Designing a minibinder against a bacterial helix-turn-helix protein

The target is a bacterial protein containing a helix-turn-helix domain. Its binding site has two parts: one face of a long C-terminal helix, and a patch on the compact N-terminal region. Both mix hydrophobic and charged side chains.

Target sequence: MDNEKSGRWLPLLEYAVCKGMSVSTLRRRIKANKIQYELREGKYFLWDDGSFPLEDSNKVVQDLKEEIADLKTYIQYLENNQN

Starting binder, 94 residues: SAIFREQLSLLSEYKALLAIIKRELSKLKKPSFSDQKRFLEAQIKFYVNNIKVVLLSDLSEAEKKRLISKFNDAGGNVLSKLEEVEEEEAAAAQ

Co-folded model of the target and the binder:
Amino acid sequence: MDNEKSGRWLPLLEYAVCKGMSVSTLRRRIKANKIQYELREGKYFLWDDGSFPLEDSNKVVQDLKEEIADLKTYIQYLENNQN
Amino acid sequence: SAIFREQLSLLSEYKALLAIIKRELSKLKKPSFSDQKRFLEAQIKFYVNNIKVVLLSDLSEAEKKRLISKFNDAGGNVLSKLEEVEEEEAAAAQ
């Protein structure tokens, strides 16, 4: 009845996290038909066959700090474009 | 835990920066496709990071499920908007 012993369908963002892949990479693979997916009411679900790349908490902190710095730089760009 | 609290503090700052970007873009007469995509992509990354933090946390399984479902839904809606902007950009390039 339940097929979870070999895999499961995950929404795209959750799949990205569980596989350690960027959303951009996943979208390219979907367009190229290089990954198993379903489209359900306009949203992508991908077949997860159970492997887990595990991120650690310190890497998440470091990545967040880098993204925050990038956003601050972008805000300066936007503020300068108003001139 | 201390690292979890730091992650939540960073996510709160991230969200505040997204609000600033949204306000700055609303001041433009016509934000470029690049600016629209940049904002939507940053929002998607925000939800991806929220899912990572929840999965790594000591929250109960029920709380994790609830929060991840919420972030999946919100992130999926943003992705749909990104696809719309990309389609508009492609049509304008013809």
């Amino acid at each position: 009845m339940d097929n979870e012993k070999s895999g499961r369908w995950l929404p795209l963002l959750e799949y990205a996290v569980c596989k350690g892949m960027s959303v951009s990479t996943l979208r390219r693979r979907i367009k190229a038909n290089k990954i198993q997916y379903e489209l359900r009411e306009g949203k992508y679900f991908l077949w997860d066959d159970g492997s887990f790349p595990l991120e650690d908490s310190n890497k998440v902190v470091q990545d967040l700090k880098e993204e925050i710095a990038d956003l601050k730089t972008y805000i300066q760009y936007l503020e300068n474009n108003q001139n | 835990s201390a690292i979890f609290r730091e992650q939540l503090s960073l996510l709160s700052e991230y969200k505040a920066l997204l609000a600033i970007i949204k306000r700055e873009l609303s001041k433009l007469k016509k934000p470029s496709f690049s600016d629209q995509k940049r904002f939507l992509e940053a929002q998607i990354k925000f939800y991806v990071n929220n899912i990572k933090v929840v999965l790594l946390s000591d929250l109960s399984e029920a709380e994790k499920k609830r929060l991840i479902s919420k972030f999946n839904d919100a992130g999926g809606n943003v992705l749909s908007k990104l696809e719309e902007v990309e389609e508009e950009e492609a049509a304008a390039a013809q």

The binder has three helices. The first lies along the target's long helix, from Ser57 to Glu79. The third meets the N-terminal region around Leu12, Arg27 and Lys43, and the second touches both parts. Nothing here is measured; every structure and effect is predicted. Each mutant is built from, and compared with, the current lead, which at first is the starting design. Mutations are always in the binder.

The first mutant combines Ala42 to Asn in helix 2 with Glu83 to Asp in helix 3, and is a far poorer predicted binder. Originally, Ala42 only grazes the target's Leu71, and Glu83 lies loosely by the target's Arg27 and Tyr44. The mutant cannot be placed reliably on the target, so its contacts are unknown. Asparagine and aspartate both favor helices less than the residues they replace, which may matter, but the two effects cannot be separated.

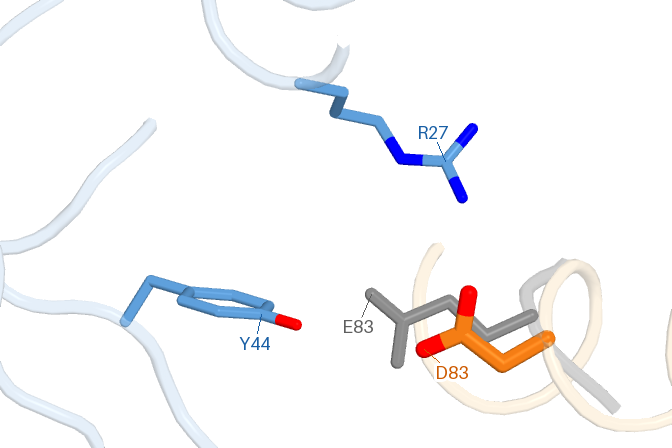
Glu83 to Asp near the target's Arg27 and Tyr44, with the mutant laid onto the earlier pose; close-ups show the old side chain in gray, the new in orange and target residues in blue. Throughout, dashed lines are the polar contacts of just the one model drawn; the text counts only contacts that most of the models share.

Glu83 to Gln, alone, leaves predicted affinity about the same. Glutamine keeps the length, drops the charge, and stays in faint contact with the target's Arg27 and Tyr44, now also Gly42. Nearby, the binder's Asp73 loses its salt bridge to the target's Lys43. A negative charge at 83 seems unnecessary in this design.

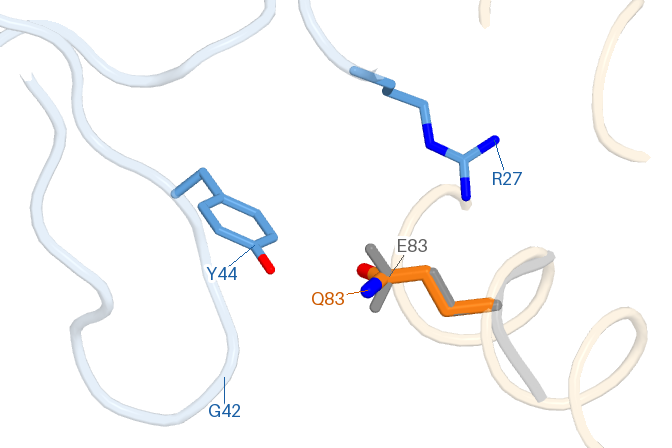
Glu83 to Gln, with the target's Arg27, Gly42 and Tyr44.

Leu55 to Met in helix 2, together with Ser80 to Gln in helix 3, is predicted to stabilize the complex. Leucine hardly reaches the target's Val17, whereas the longer, flexible methionine rests against Glu14, Val17 and Cys18. Likewise, serine only brushes the target's Gly42, while glutamine hydrogen-bonds to its backbone and lies against it and Lys43. Both mutations appear to close a gap, though neither can be credited alone. This mutant becomes the current lead.

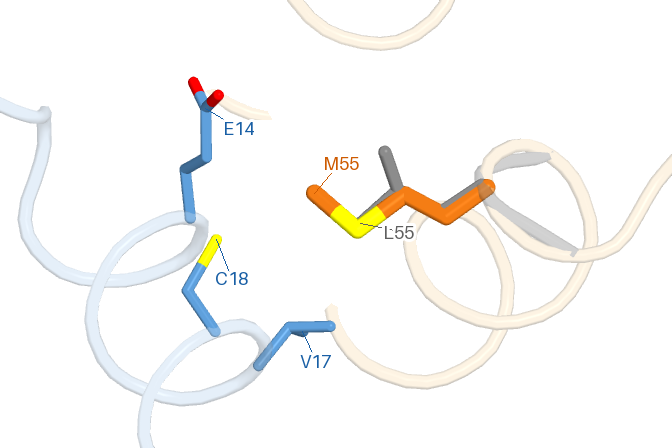
Leu55 to Met, with the target's Glu14, Val17 and Cys18.

With Leu11 to Ile in helix 1 and Val53 to Ile in helix 2, the design performs much like the lead in silico. Position 11 loosens its hold on the target's Leu64, while position 53, already skimming the target's Val60, now skims Leu64 too. The hydrogen bond from the binder's Tyr14 to the target's Glu67 disappears. These conservative swaps seem to reshuffle contacts without adding a firm one, and the lead stands.

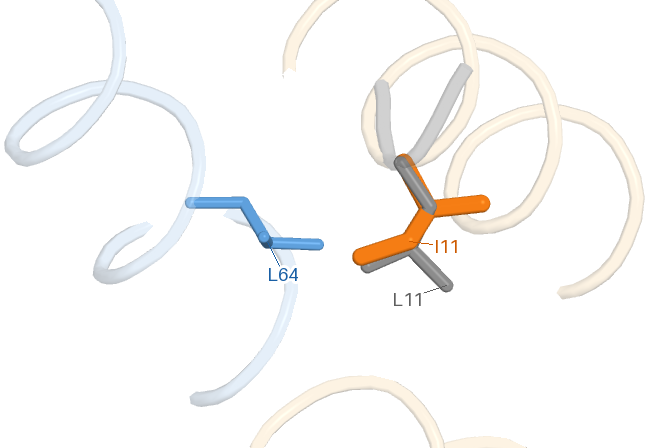
Leu11 to Ile, with the target's Leu64.

Glu6 to Met and Ile21 to Arg, both in helix 1, are together expected to reduce affinity. Methionine keeps glutamate's contact with the target's Val61 but cannot form its salt bridge to Lys65. Arginine, like isoleucine, lies against the target's Leu71, Tyr74 and Ile75, but brings a charge to that hydrophobic surface. The binder's Leu18 gains contact with Leu71, while its Glu24 and Leu25 leave the target's Leu78. Either mutation could be responsible.

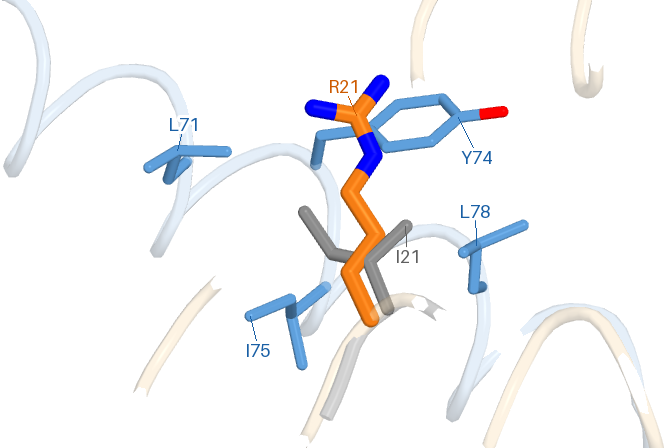
Ile21 to Arg, with the target's Leu71, Tyr74, Ile75 and Leu78.

Glu6 to Leu makes no appreciable difference to predicted binding. Again the contact with the target's Val61 survives and the Lys65 salt bridge goes; the binder's Gln80 also slips off the target's Lys43. The bridge therefore looks dispensable, which shifts suspicion in the previous mutant toward Arg21.

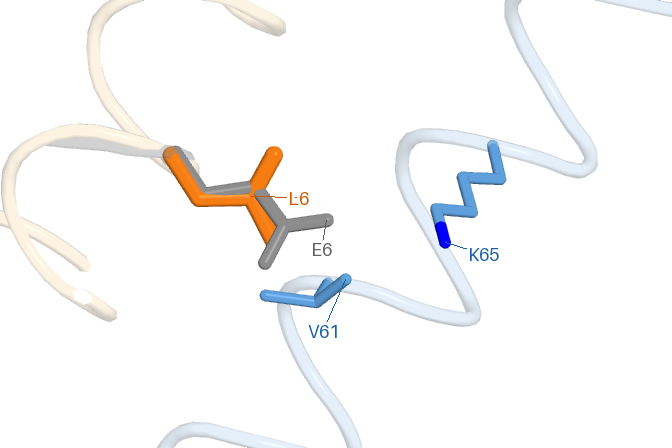
Glu6 to Leu, with the target's Val61 and Lys65.

In the loop after helix 1, Leu28 to Glu is predicted neither to stabilize nor to destabilize the complex. Leucine touches Gln82 near the target's C-terminus, and glutamate finds no lasting partner. Elsewhere, the binder's Glu86 gains a salt bridge to the target's Lys31. The peripheral leucine contact is probably worth little.

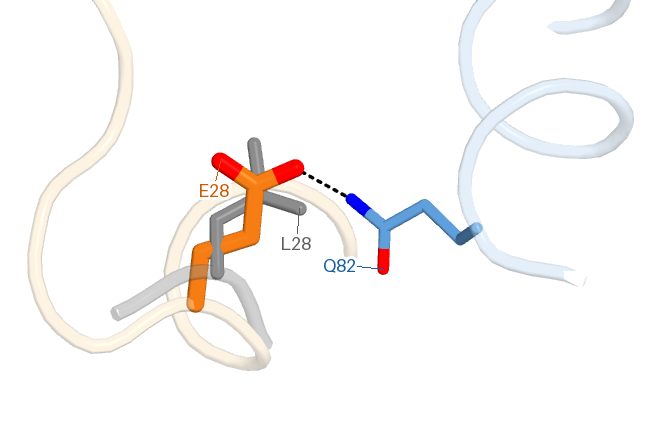
Leu28 to Glu, with the target's Gln82.

Leu79 to Val, in helix 3, gives a better predicted binder. Leucine touches the target's Leu12 and Arg27; the smaller valine keeps only Leu12. The binder's Glu86, already paired with Arg27, now also reaches the target's Lys31, while Met55 and Gln80 lose touch with the target's Cys18 and Lys43, respectively. Less bulk may let helix 3 settle more comfortably. The contacts do not fully explain the gain, since the same Lys31 bridge appears in the previous mutant without benefit. Val79 joins Met55 and Gln80 in the current lead.

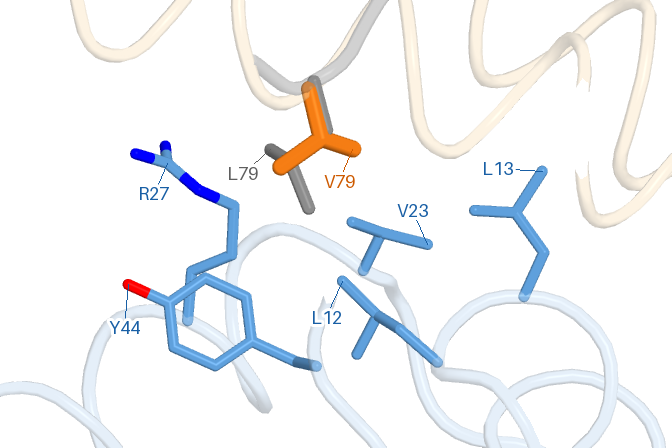
Leu79 to Val, with the target's Leu12, Leu13, Val23, Arg27 and Tyr44.

Glu6 to Gln is on a par with the new lead in silico. The amide side chain still leans on the target's Val61 but gives up the salt bridge to Lys65. As with leucine, the charge does not seem to be missed.

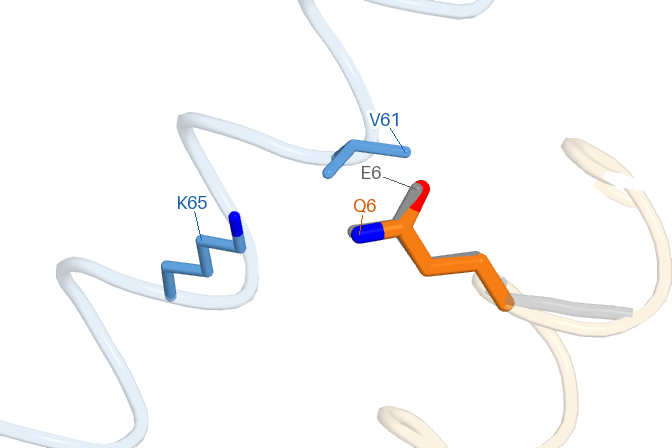
Glu6 to Gln, with the target's Val61 and Lys65.

Little change in affinity is expected from Met55 to Lys. Lysine's long aliphatic stem covers the target's Glu14 and Val17 as methionine does, and its amino group adds a salt bridge to Glu14. Reach may matter more than charge here, since an exposed ion pair often only repays the cost of displacing water.

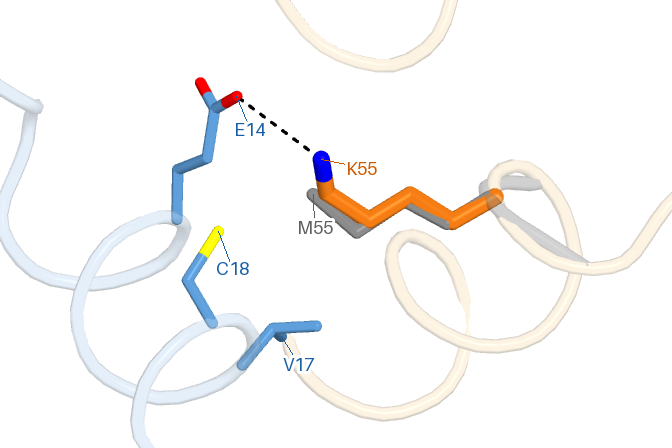
Met55 to Lys, with the target's Glu14, Val17 and Cys18.

Glu24 to Arg, late in helix 1, yields a predicted binder comparable to the lead. Glutamate touches the target's Leu78 and sits close to the like-charged Glu79. Arginine turns that repulsion into a salt bridge but leaves Leu78. The gain and loss may cancel, or both may be minor at this end of the site.

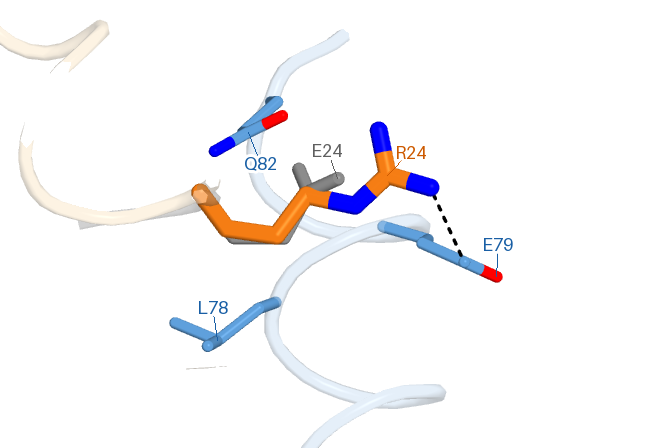
Glu24 to Arg, with the target's Leu78, Glu79 and Gln82.

Asp35 to Met, in helix 2, is predicted to destabilize the complex severely. The aspartate side chain hydrogen-bonds to the target's Tyr74. Methionine bonds to that tyrosine only through the backbone, and lies against the target's Leu78. Distant contacts suffer too: the binder's Val48 leaves the target's Leu13, and Gln80 loses its hold on the target's Gly42. A short polar side chain here may help position the whole binder, a job the added hydrophobic contact apparently cannot do.

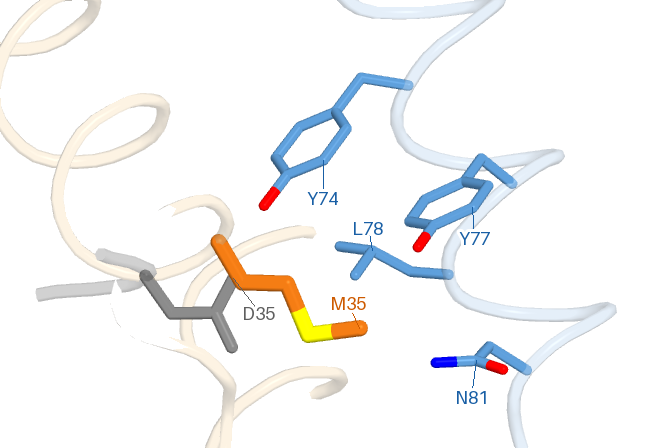
Asp35 to Met, with the target's Tyr74, Tyr77, Leu78 and Asn81.

Pairing Glu24 to Arg with Leu25 to Phe has no clear effect on predicted affinity. Arg24 again bridges to the target's Glu79, and phenylalanine takes over leucine's contact with Leu78. In helix 3, Gln80 regains the target's Lys43 and Glu83 pairs with the target's Arg27. In helix 1, Tyr14 loses its hydrogen bond to the target's Glu67 and Ile21 leaves the target's Leu71. The ring seems to be accommodated without net benefit.

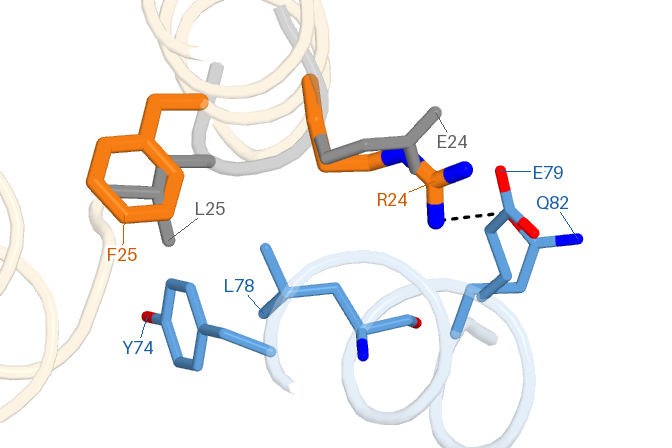
Glu24 to Arg and Leu25 to Phe, with the target's Tyr74, Leu78, Glu79 and Gln82.

Glu86 to Lys, late in helix 3, underperforms in silico. Glutamate forms salt bridges with the target's Arg27 and Lys31, whereas lysine makes no persistent contact. The binder's Gln80 and Leu82 also come away from the target's Gly42 and Arg27, respectively. Replacing the acid that faces this basic patch plausibly loosens the surrounding stretch of helix.

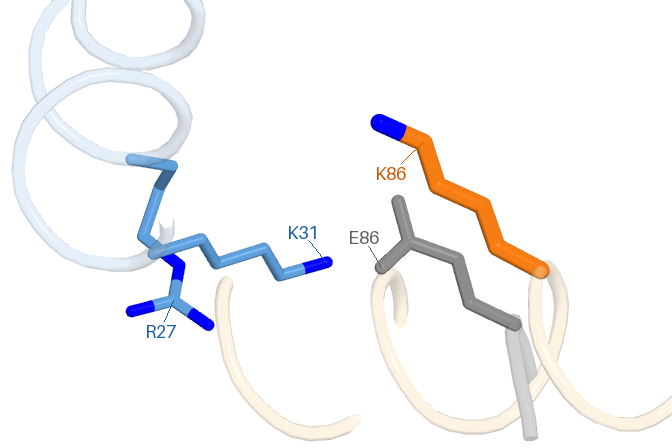
Glu86 to Lys, with the target's Arg27 and Lys31.

A mutant carrying Lys27 to Asn in helix 1 and Glu86 to Trp is a poorer predicted binder. Neither lysine nor asparagine at binder position 27 holds a target contact. Tryptophan rests against the target's Arg27 but forfeits the salt bridges to it and Lys31. The binder's Glu83 takes these over while leaving the target's Tyr44, and Leu82 loses Arg27. Given the lysine result, losing Glu86 is the likelier cause, though Asn27 may contribute.

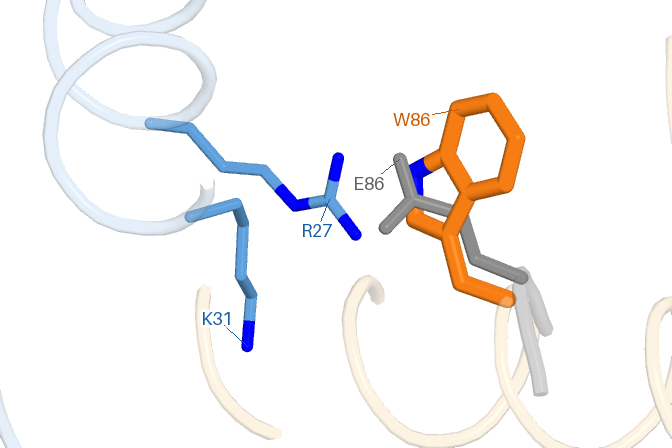
Glu86 to Trp, with the target's Arg27 and Lys31.

Glu6 to Asp, with Leu82 to Ile in helix 3, is expected to reduce affinity sharply. The shorter aspartate holds neither the target's Val61 nor Lys65. Position 82 trades its contact with the target's Arg27 for a glancing one with Leu13. The binder shifts: its Val79 meets the target's Leu13, its Val48 and Ile51 leave that residue, and its Lys52 leaves the target's Val17. Unlike the tolerated replacements at position 6, aspartate fails to reach Val61, but the beta-branched isoleucine could equally be the cause.

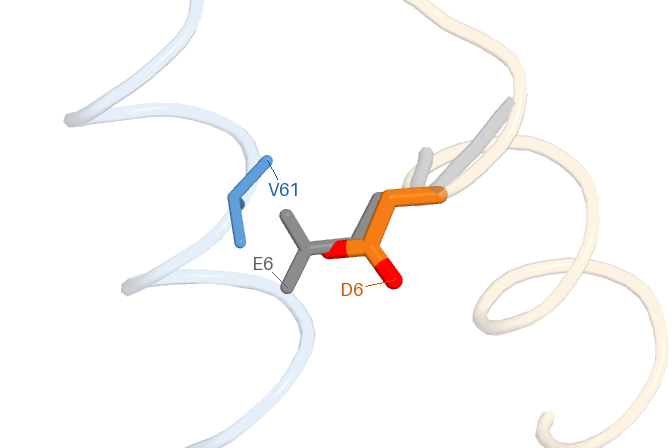
Glu6 to Asp, with the target's Val61 and the old binder laid onto the new pose.

Ile51 to Thr, in helix 2, underperforms by a wide margin in silico. Isoleucine sits against the target's Leu13 and Val17. The smaller, polar threonine instead hydrogen-bonds to the Val17 backbone and touches Gly20. Its neighbors rearrange: the binder's Ile44, Val48 and Lys52 lose the target's Val23, Leu13 and Val17, respectively, while Tyr47 and Val48 move onto Val17, and Val48 also onto Ala16. Ile51 appears to be a hydrophobic anchor that keeps helix 2 in register.

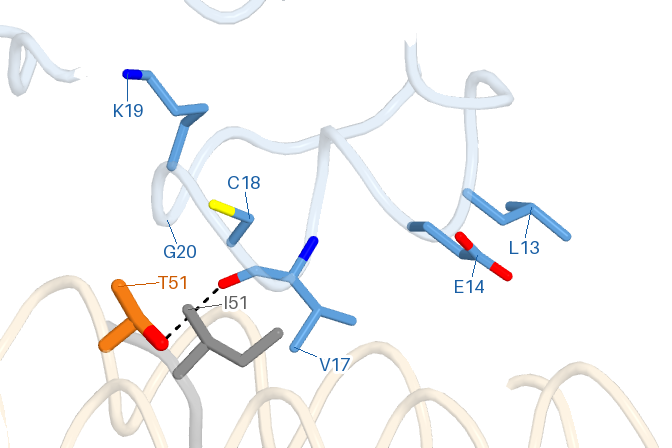
Ile51 to Thr, with the target's Leu13, Glu14, Val17, Cys18, Lys19 and Gly20.

Ile20 to Met, in helix 1, matches the lead in predicted affinity. Both side chains lie against the target's Ile75, so this position seems to accept either a branched or a linear hydrophobic residue.

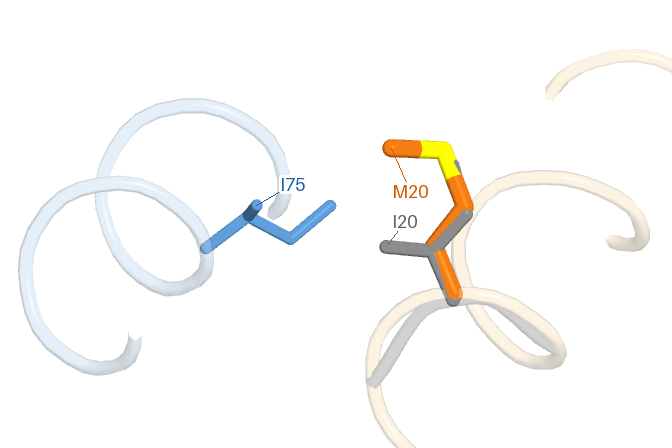
Ile20 to Met, with the target's Ile75.

With Glu13 to Asp, also in helix 1, the predicted stability of the complex is essentially unchanged. Glutamate touches the target's Ile68 and pairs with Lys72; aspartate scarcely reaches Ile68 and loses the salt bridge. The binder's Tyr14 also leaves the target's Leu64. This flanking ion pair, too, appears expendable.

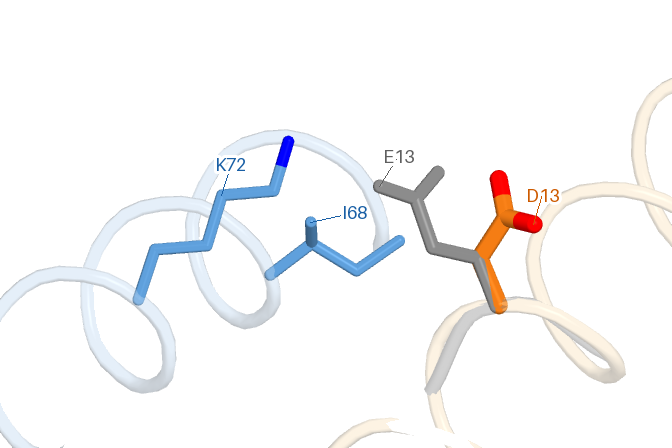
Glu13 to Asp, with the target's Ile68 and Lys72.

The best design overall carries Leu55 to Met, Leu79 to Val and Ser80 to Gln. It outperforms the starting design in silico, and its interface is modelled with confidence.

Final binder: SAIFREQLSLLSEYKALLAIIKRELSKLKKPSFSDQKRFLEAQIKFYVNNIKVVMLSDLSEAEKKRLISKFNDAGGNVVQKLEEVEEEEAAAAQ

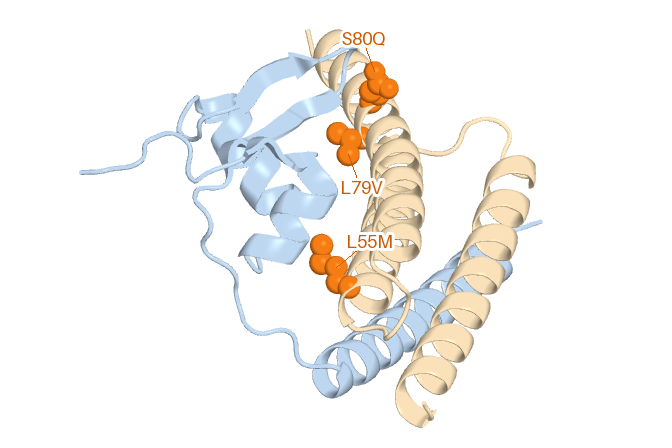
The final complex, with the target in pale blue, the binder in pale orange and the side chains that differ from the start as orange spheres.

Along the target's long helix, the predictions favor a largely hydrophobic stripe: binder Leu10, Tyr14, Leu17 and Ile21 against the target surface running from Val61 to Ile75. The first three are untested by mutation, and arginine at 21 is suspect. Binder Asp35 is best kept as a short polar partner for the target's Tyr74. Flanking salt bridges from binder positions 6, 13 and 24 make little predicted difference.

On the N-terminal region, the predictions favor hydrophobic Ile51 against the target's Leu13 and Val17, the compact Val79 against Leu12, and acidic Glu86 facing Arg27 and Lys31. They also favor, as a pair, a long side chain at binder position 55 reaching the target's Glu14 and Val17, and glutamine at 80 reaching the target's Gly42 backbone. They argue against threonine at 51, methionine at 35 and replacing the acid at 86, and against combining Asn42 with Asp83 or Asp6 with Ile82.